Single mutations in a nanobody directed at a Croceicoccus YCII-related domain-containing protein

Target, the YCII-related domain-containing protein: MFILDITYTAPTERMDELLPDHVAWLEKGRDAGRFVAWGRKVPRTGGMVFAVGVRVEIEAEAQRDPFVANGAASVTVIEFDAKFAAEGLEALRR

Starting nanobody (both chains numbered sequentially): EVQLVESGGGVVQPGGSLRLSCVASRIDISDDSMAWYRQTPGNQRDWLATISSDGTTNYADSVKGRFTVSRDNAKNTVYLQMNSLRPEDTALYYCRDLDYLYWGQGTLVTVSS

All structures and effects described here are model predictions, and none has been measured experimentally.

1. The binder with Ser33Asn should bind the target about as avidly as the baseline, here the starting design. Ser33, in CDR1, only grazes the target's Asp16 and Leu19. The longer asparagine rests against Leu19, but a polar amide probably gains little from a hydrocarbon neighbor. Ser33 stays.

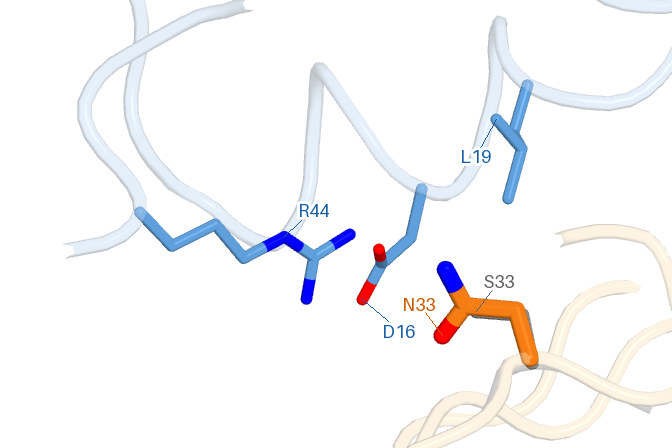
Ser33Asn near target Asp16, Leu19 and Arg44, with the old side chain gray, the new one orange and target residues blue. In every panel, a dashed line is a polar contact in that particular model; the discussion ignores those that don't recur across predictions.

2. For Leu98Phe, predicted affinity is sharply up. In CDR3, Leu98 lies against Leu19 and Val23 on a target helix. Phenylalanine keeps both contacts and adds Pro20, so its broad ring plausibly covers this nonpolar patch more completely. The gain comes even though the binder's Arg96 now sits near the target's similarly charged Arg30. Phe98 enters the baseline.

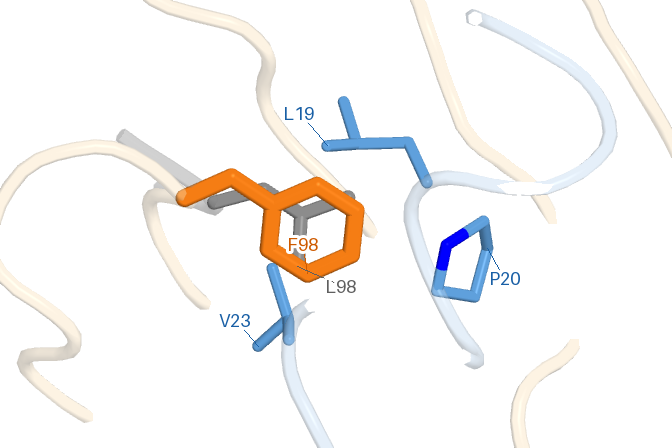
Leu98Phe with target Leu19, Pro20 and Val23.

3. When target binding is modelled for Arg96Phe, the variant binds far less strongly than the baseline. Arg96, in CDR3, forms a salt bridge with the target's helical Glu27, which phenylalanine cannot reproduce, and the variant has no reliably predicted binding position. The bridge appears to matter more than any repulsion from the target's Arg30. Arg96 is retained.

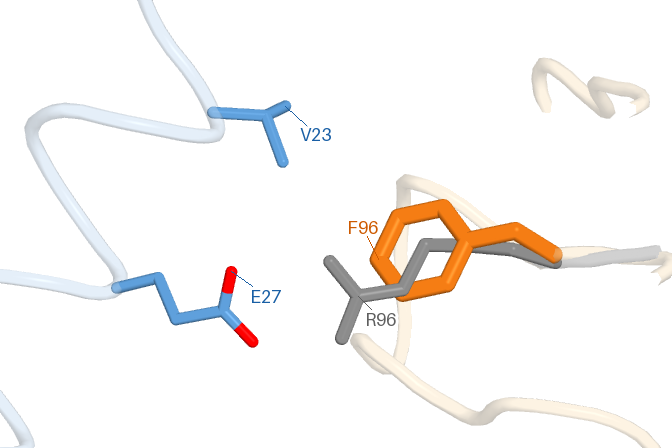
Arg96Phe superimposed on the baseline pose, with target Val23 and Glu27.

4. Phe98Thr is predicted to be strongly affinity-reducing. The ring that spans the target's Leu19, Pro20 and Val23 gives way to a short, partly polar side chain, and the complex can no longer be modelled with confidence. Threonine is probably too small to cover the patch. Phe98 stays.

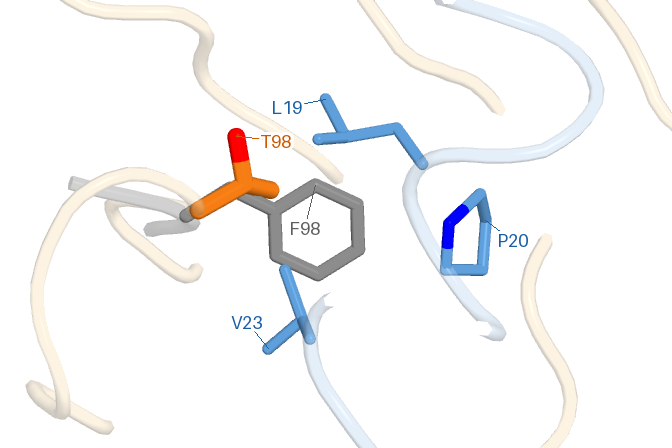
Phe98Thr with target Leu19, Pro20 and Val23.

5. Relative to the baseline, Ser53Tyr strengthens the predicted association. Ser53, in CDR2, scarcely reaches Arg44 in a target loop, whereas tyrosine lies against it. Aromatic rings are good partners for arginine's flat, charged end group, which may explain the gain. Neighboring binder residues also engage the target's Asp16: Ser52 makes a hydrogen bond, Thr56 makes contact and, less favorably, the acidic Asp54 comes close. Tyr53 is carried forward.

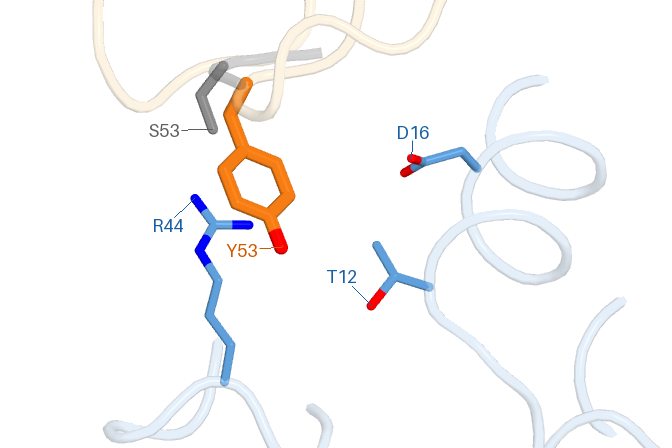
Ser53Tyr with target Thr12, Asp16 and Arg44.

6. The Arg96Tyr variant, set against the baseline, is expected to be a much weaker binder. The salt bridge to the target's Glu27 is removed, and no dependable binding mode emerges. Tyrosine can donate a hydrogen bond, but that apparently cannot replace arginine's charge and flexible reach. The baseline is unchanged.

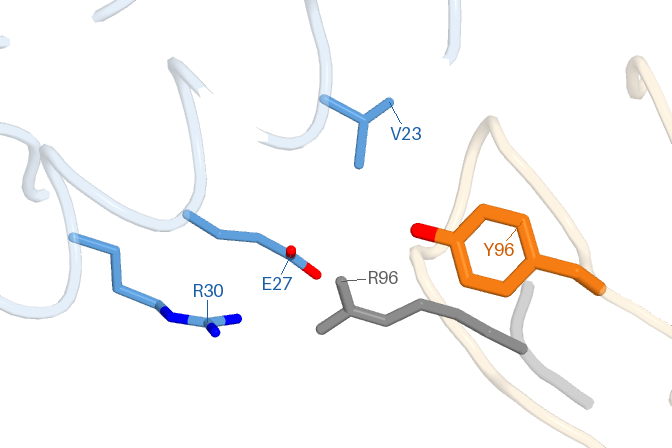
Arg96Tyr with target Val23, Glu27 and Arg30.

7. The binder with Phe98Leu should bind far less avidly than the baseline. The restored leucine still meets the target's Leu19 and Val23 but loses Pro20. The binder's Arg96 is no longer near the target's Arg30, yet this does not compensate. The result mirrors variant 2, now with Tyr53 present, and suggests that hydrophobicity must come with enough breadth. Phe98 is kept.

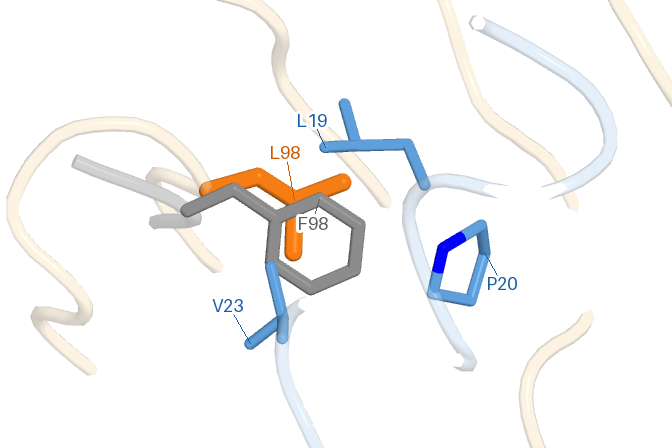
Phe98Leu with target Leu19, Pro20 and Val23.

8. For Phe98Lys, predicted affinity is sharply down, and the binder's placement becomes uncertain. Lysine is long, but it is narrow and ends in a charge that the target's Leu19, Pro20 and Val23 cannot pair with. It probably replaces little of the ring's nonpolar contact, and it is not adopted.

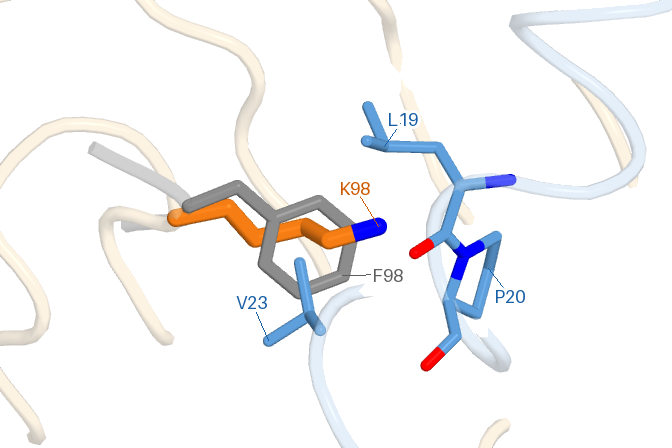
Phe98Lys superimposed on the baseline pose, with target Leu19, Pro20 and Val23.

9. In the modelled binding of Arg96Glu, the variant holds the target far less strongly than the baseline. The mutation puts a negative charge where a positive one pairs with the target's Glu27, and no credible complex is obtained. Repulsion may contribute, but the uncharged replacements also fare badly, so loss of the salt bridge is the simplest shared explanation. Arg96 stays.

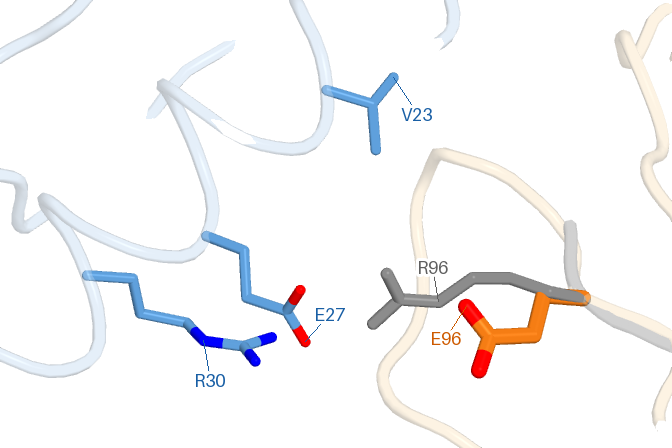
Arg96Glu superimposed on the baseline pose, with target Val23, Glu27 and Arg30.

10. Asn58Ser is computed to be strongly affinity-reducing. Asn58, in CDR2, leans on the target's helical Glu17, while the shorter serine instead hydrogen-bonds to the backbone of Glu13. Other contacts shift too: the binder's Thr56 moves from the target's Asp16 to Thr12 and Glu13, and the binder's Thr50 meets Asp16. Two close approaches between like charges disappear without rescuing the variant. Asn58 may therefore help hold CDR2 in register along the helix, and it is retained.

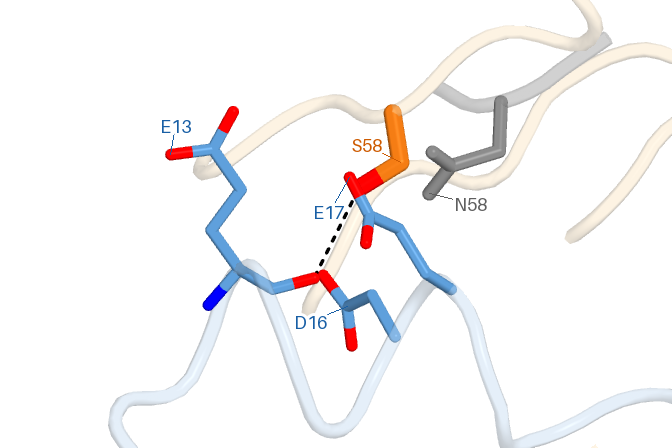
Asn58Ser with target Glu13, Asp16 and Glu17.

11. Relative to the baseline, Ser52Tyr greatly weakens the predicted association. Ser52, in CDR2, hydrogen-bonds to the target's Asp16. Tyrosine bonds to that residue's backbone instead and presses against both Asp16 and Leu19. However, the binder's Trp47, Thr56 and Asn58 lose their respective contacts with the target's Pro20, Asp16 and Glu17. The bulky ring seems to prop the surfaces apart. Ser52 stays.

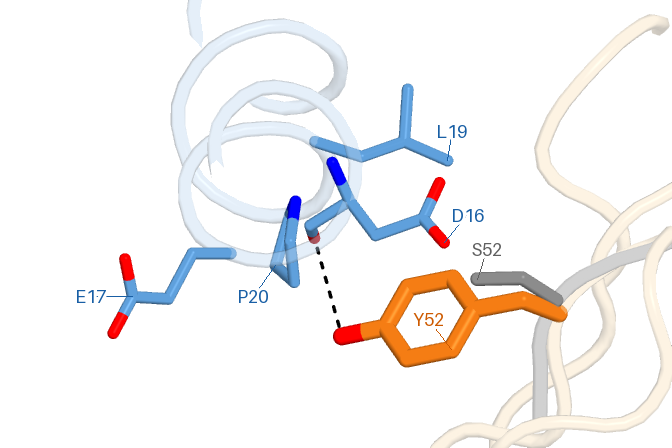
Ser52Tyr with target Asp16, Glu17, Leu19 and Pro20.

12. The Thr56Asn variant, set against the baseline, is predicted to be a stronger binder. Thr56, in CDR2, simply rests against the target's Asp16, whereas asparagine forms a hydrogen bond with it. An amide donor suits an acidic partner, and this bond is the likely source of the improvement. Asn56 joins the baseline.

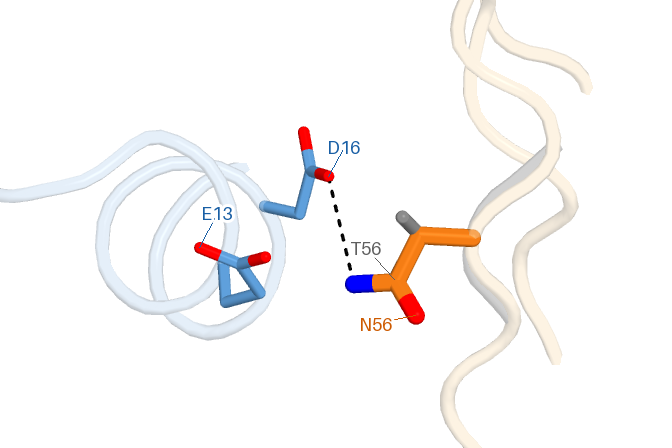
Thr56Asn with target Glu13 and Asp16.

13. The binder with Thr50Glu should bind less avidly than the baseline. Thr50, in CDR2, only brushes the target's Pro20. Glutamate makes fuller contact there but brings a negative charge close to the target's Asp16, which is probably unfavorable. The binder's Ser52 also loses its snug fit against Asp16, while its Asp99 gains a backbone hydrogen bond to the target's Trp38. Thr50 is kept.

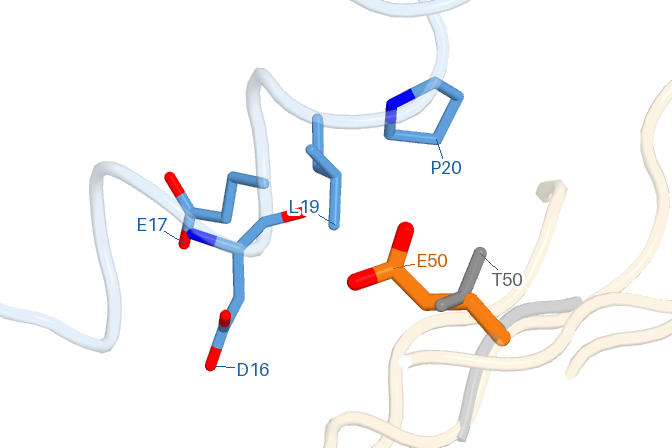
Thr50Glu with target Asp16, Glu17, Leu19 and Pro20.

14. For Ser30Gly, predicted affinity is essentially flat. Neither residue at this CDR1 position makes a lasting contact with the target, so there is little to gain or lose. The backbone hydrogen bond from the binder's Asp99 to the target's Trp38 appears again, without evident benefit. The mutation is not carried forward.

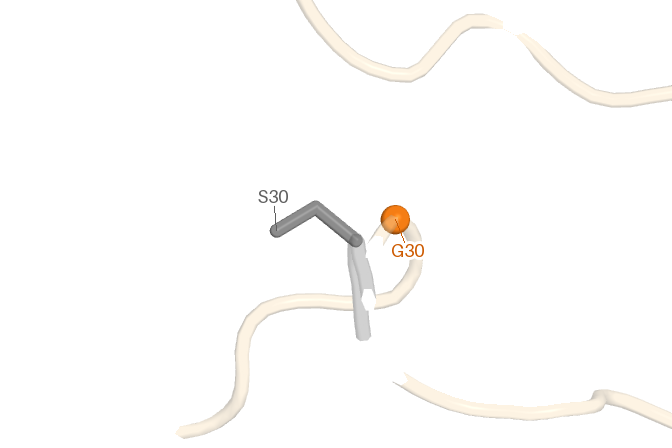
Ser30Gly, with no target residue near enough to be drawn.

15. When Ser33Asn is modelled again, now with Phe98, Tyr53 and Asn56 present, the variant binds about as strongly as the baseline. Asparagine again firms up a marginal contact with the target's Leu19. The binder's Asp99 gains its backbone bond to the target's Trp38, but its Ser52 loses both the hydrogen bond and close contact with the target's Asp16. These changes may offset one another. Ser33 stays.

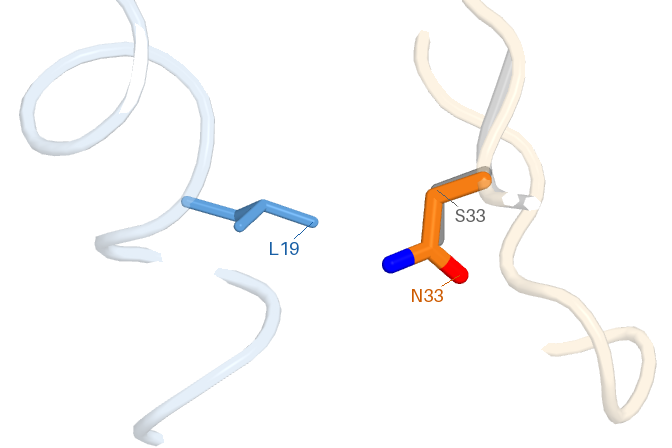
Ser33Asn with target Leu19.

16. Asp32His is predicted to be roughly affinity-neutral. Neither side chain at this CDR1 position engages the target consistently, which probably explains why removing the negative charge makes so little difference. The baseline keeps Asp32.

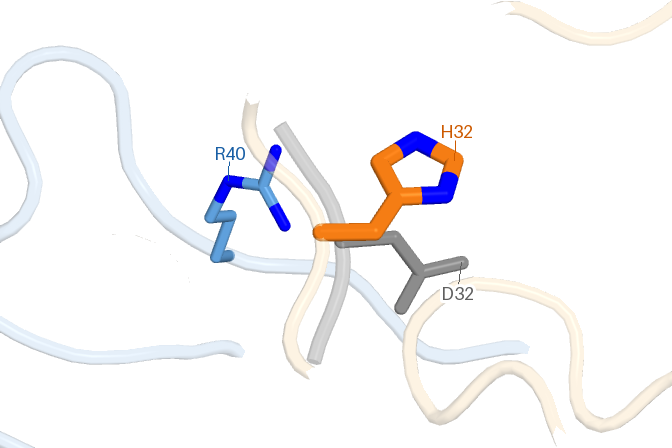
Asp32His with target Arg40.

17. Relative to the baseline, Thr50Met weakens the predicted association. Where threonine only skims the target's Pro20, methionine contacts Asp16, Leu19 and Pro20. As with glutamate, the binder's Ser52 loses close contact with Asp16 and the bond from binder Asp99 to target Trp38 appears. Since methionine is uncharged, repulsion cannot account for both results, and a long side chain may simply crowd this spot. Thr50 is retained.

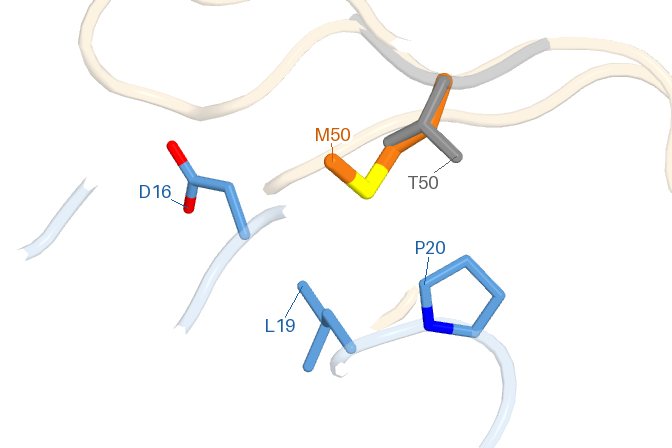
Thr50Met with target Asp16, Leu19 and Pro20.

18. The Tyr100Leu variant, set against the baseline, is expected to be a stronger binder. Tyr100, in CDR3, has no persistent target contact, and leucine only just reaches the target's Arg30. The backbone bond from binder Asp99 to target Trp38 forms, but it also occurs in neutral and weaker variants. The contacts therefore do not explain the gain. Leu100 enters the baseline.

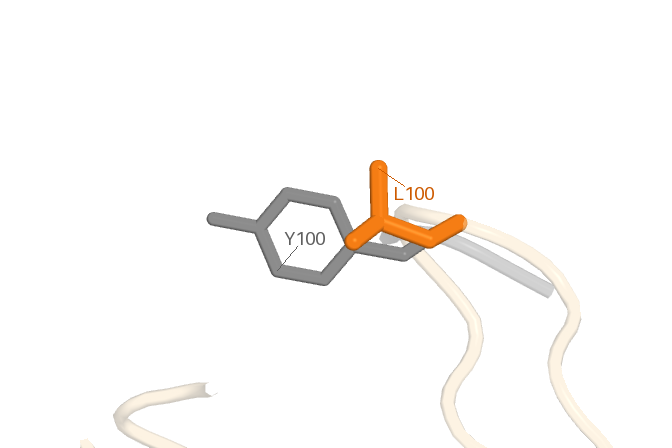
Tyr100Leu, with no target residue near enough to be drawn.

19. The binder with Tyr53Phe should bind about as avidly as the baseline. Both rings lie against the target's Arg44, suggesting that the aromatic surface provides the benefit and the hydroxyl is dispensable. Tyr53 stays.

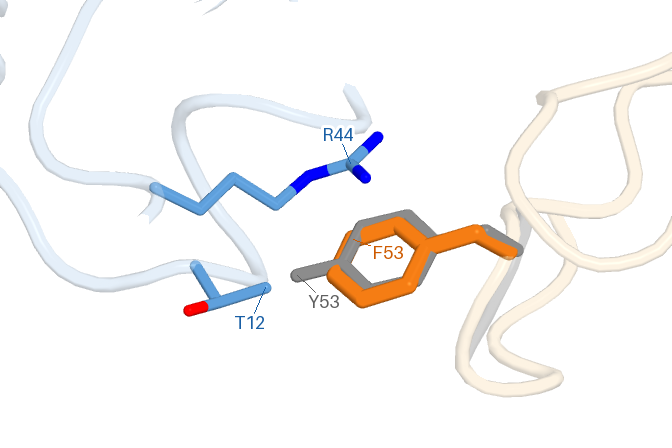
Tyr53Phe with target Thr12 and Arg44.

The best design overall carries Ser53Tyr+Thr56Asn+Leu98Phe+Tyr100Leu. Its interface is modelled with confidence, and it is predicted to bind far more strongly than the starting nanobody.

Final sequence: EVQLVESGGGVVQPGGSLRLSCVASRIDISDDSMAWYRQTPGNQRDWLATISYDGNTNYADSVKGRFTVSRDNAKNTVYLQMNSLRPEDTALYYCRDFDLLYWGQGTLVTVSS

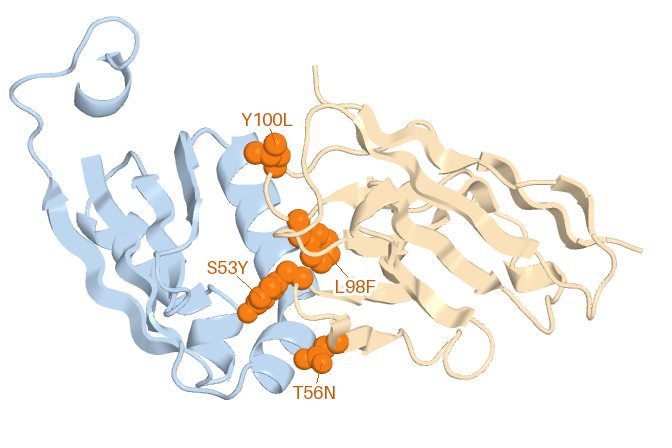
The whole final complex, with the target pale blue, the binder pale orange and side chains that differ from the start shown as orange spheres.

For this target, the predictions favor two anchors in CDR3: a broad aromatic side chain at position 98, covering the target's Leu19, Pro20 and Val23, and arginine at 96, paired with the target's Glu27. In CDR2 they favor a ring at 53 against the target's Arg44, compact hydrogen-bonding residues at 52 and 56 for the target's Asp16, and asparagine at 58 beside the target's Glu17. Leucine is preferred to tyrosine at binder position 100, for unclear reasons.

Several further contacts support the final model but are not probed by mutation. The binder's Asp99 forms a salt bridge with Arg40 and a backbone bond with Trp38, both on target strands, and the backbone of binder Asp31 bonds to the target's Arg40 and Arg44. Framework Trp47 meets the target's Pro20, and the binder's Leu101 lies against the target's Val23, Glu27 and Trp38.

The predictions argue against smaller or charged residues at binder position 98, loss of the positive charge at 96, shortening Asn58 to serine, and long or bulky side chains at 50 and 52, even where these add contacts of their own. The mutations tried at CDR1 positions 30, 32 and 33 make little predicted difference.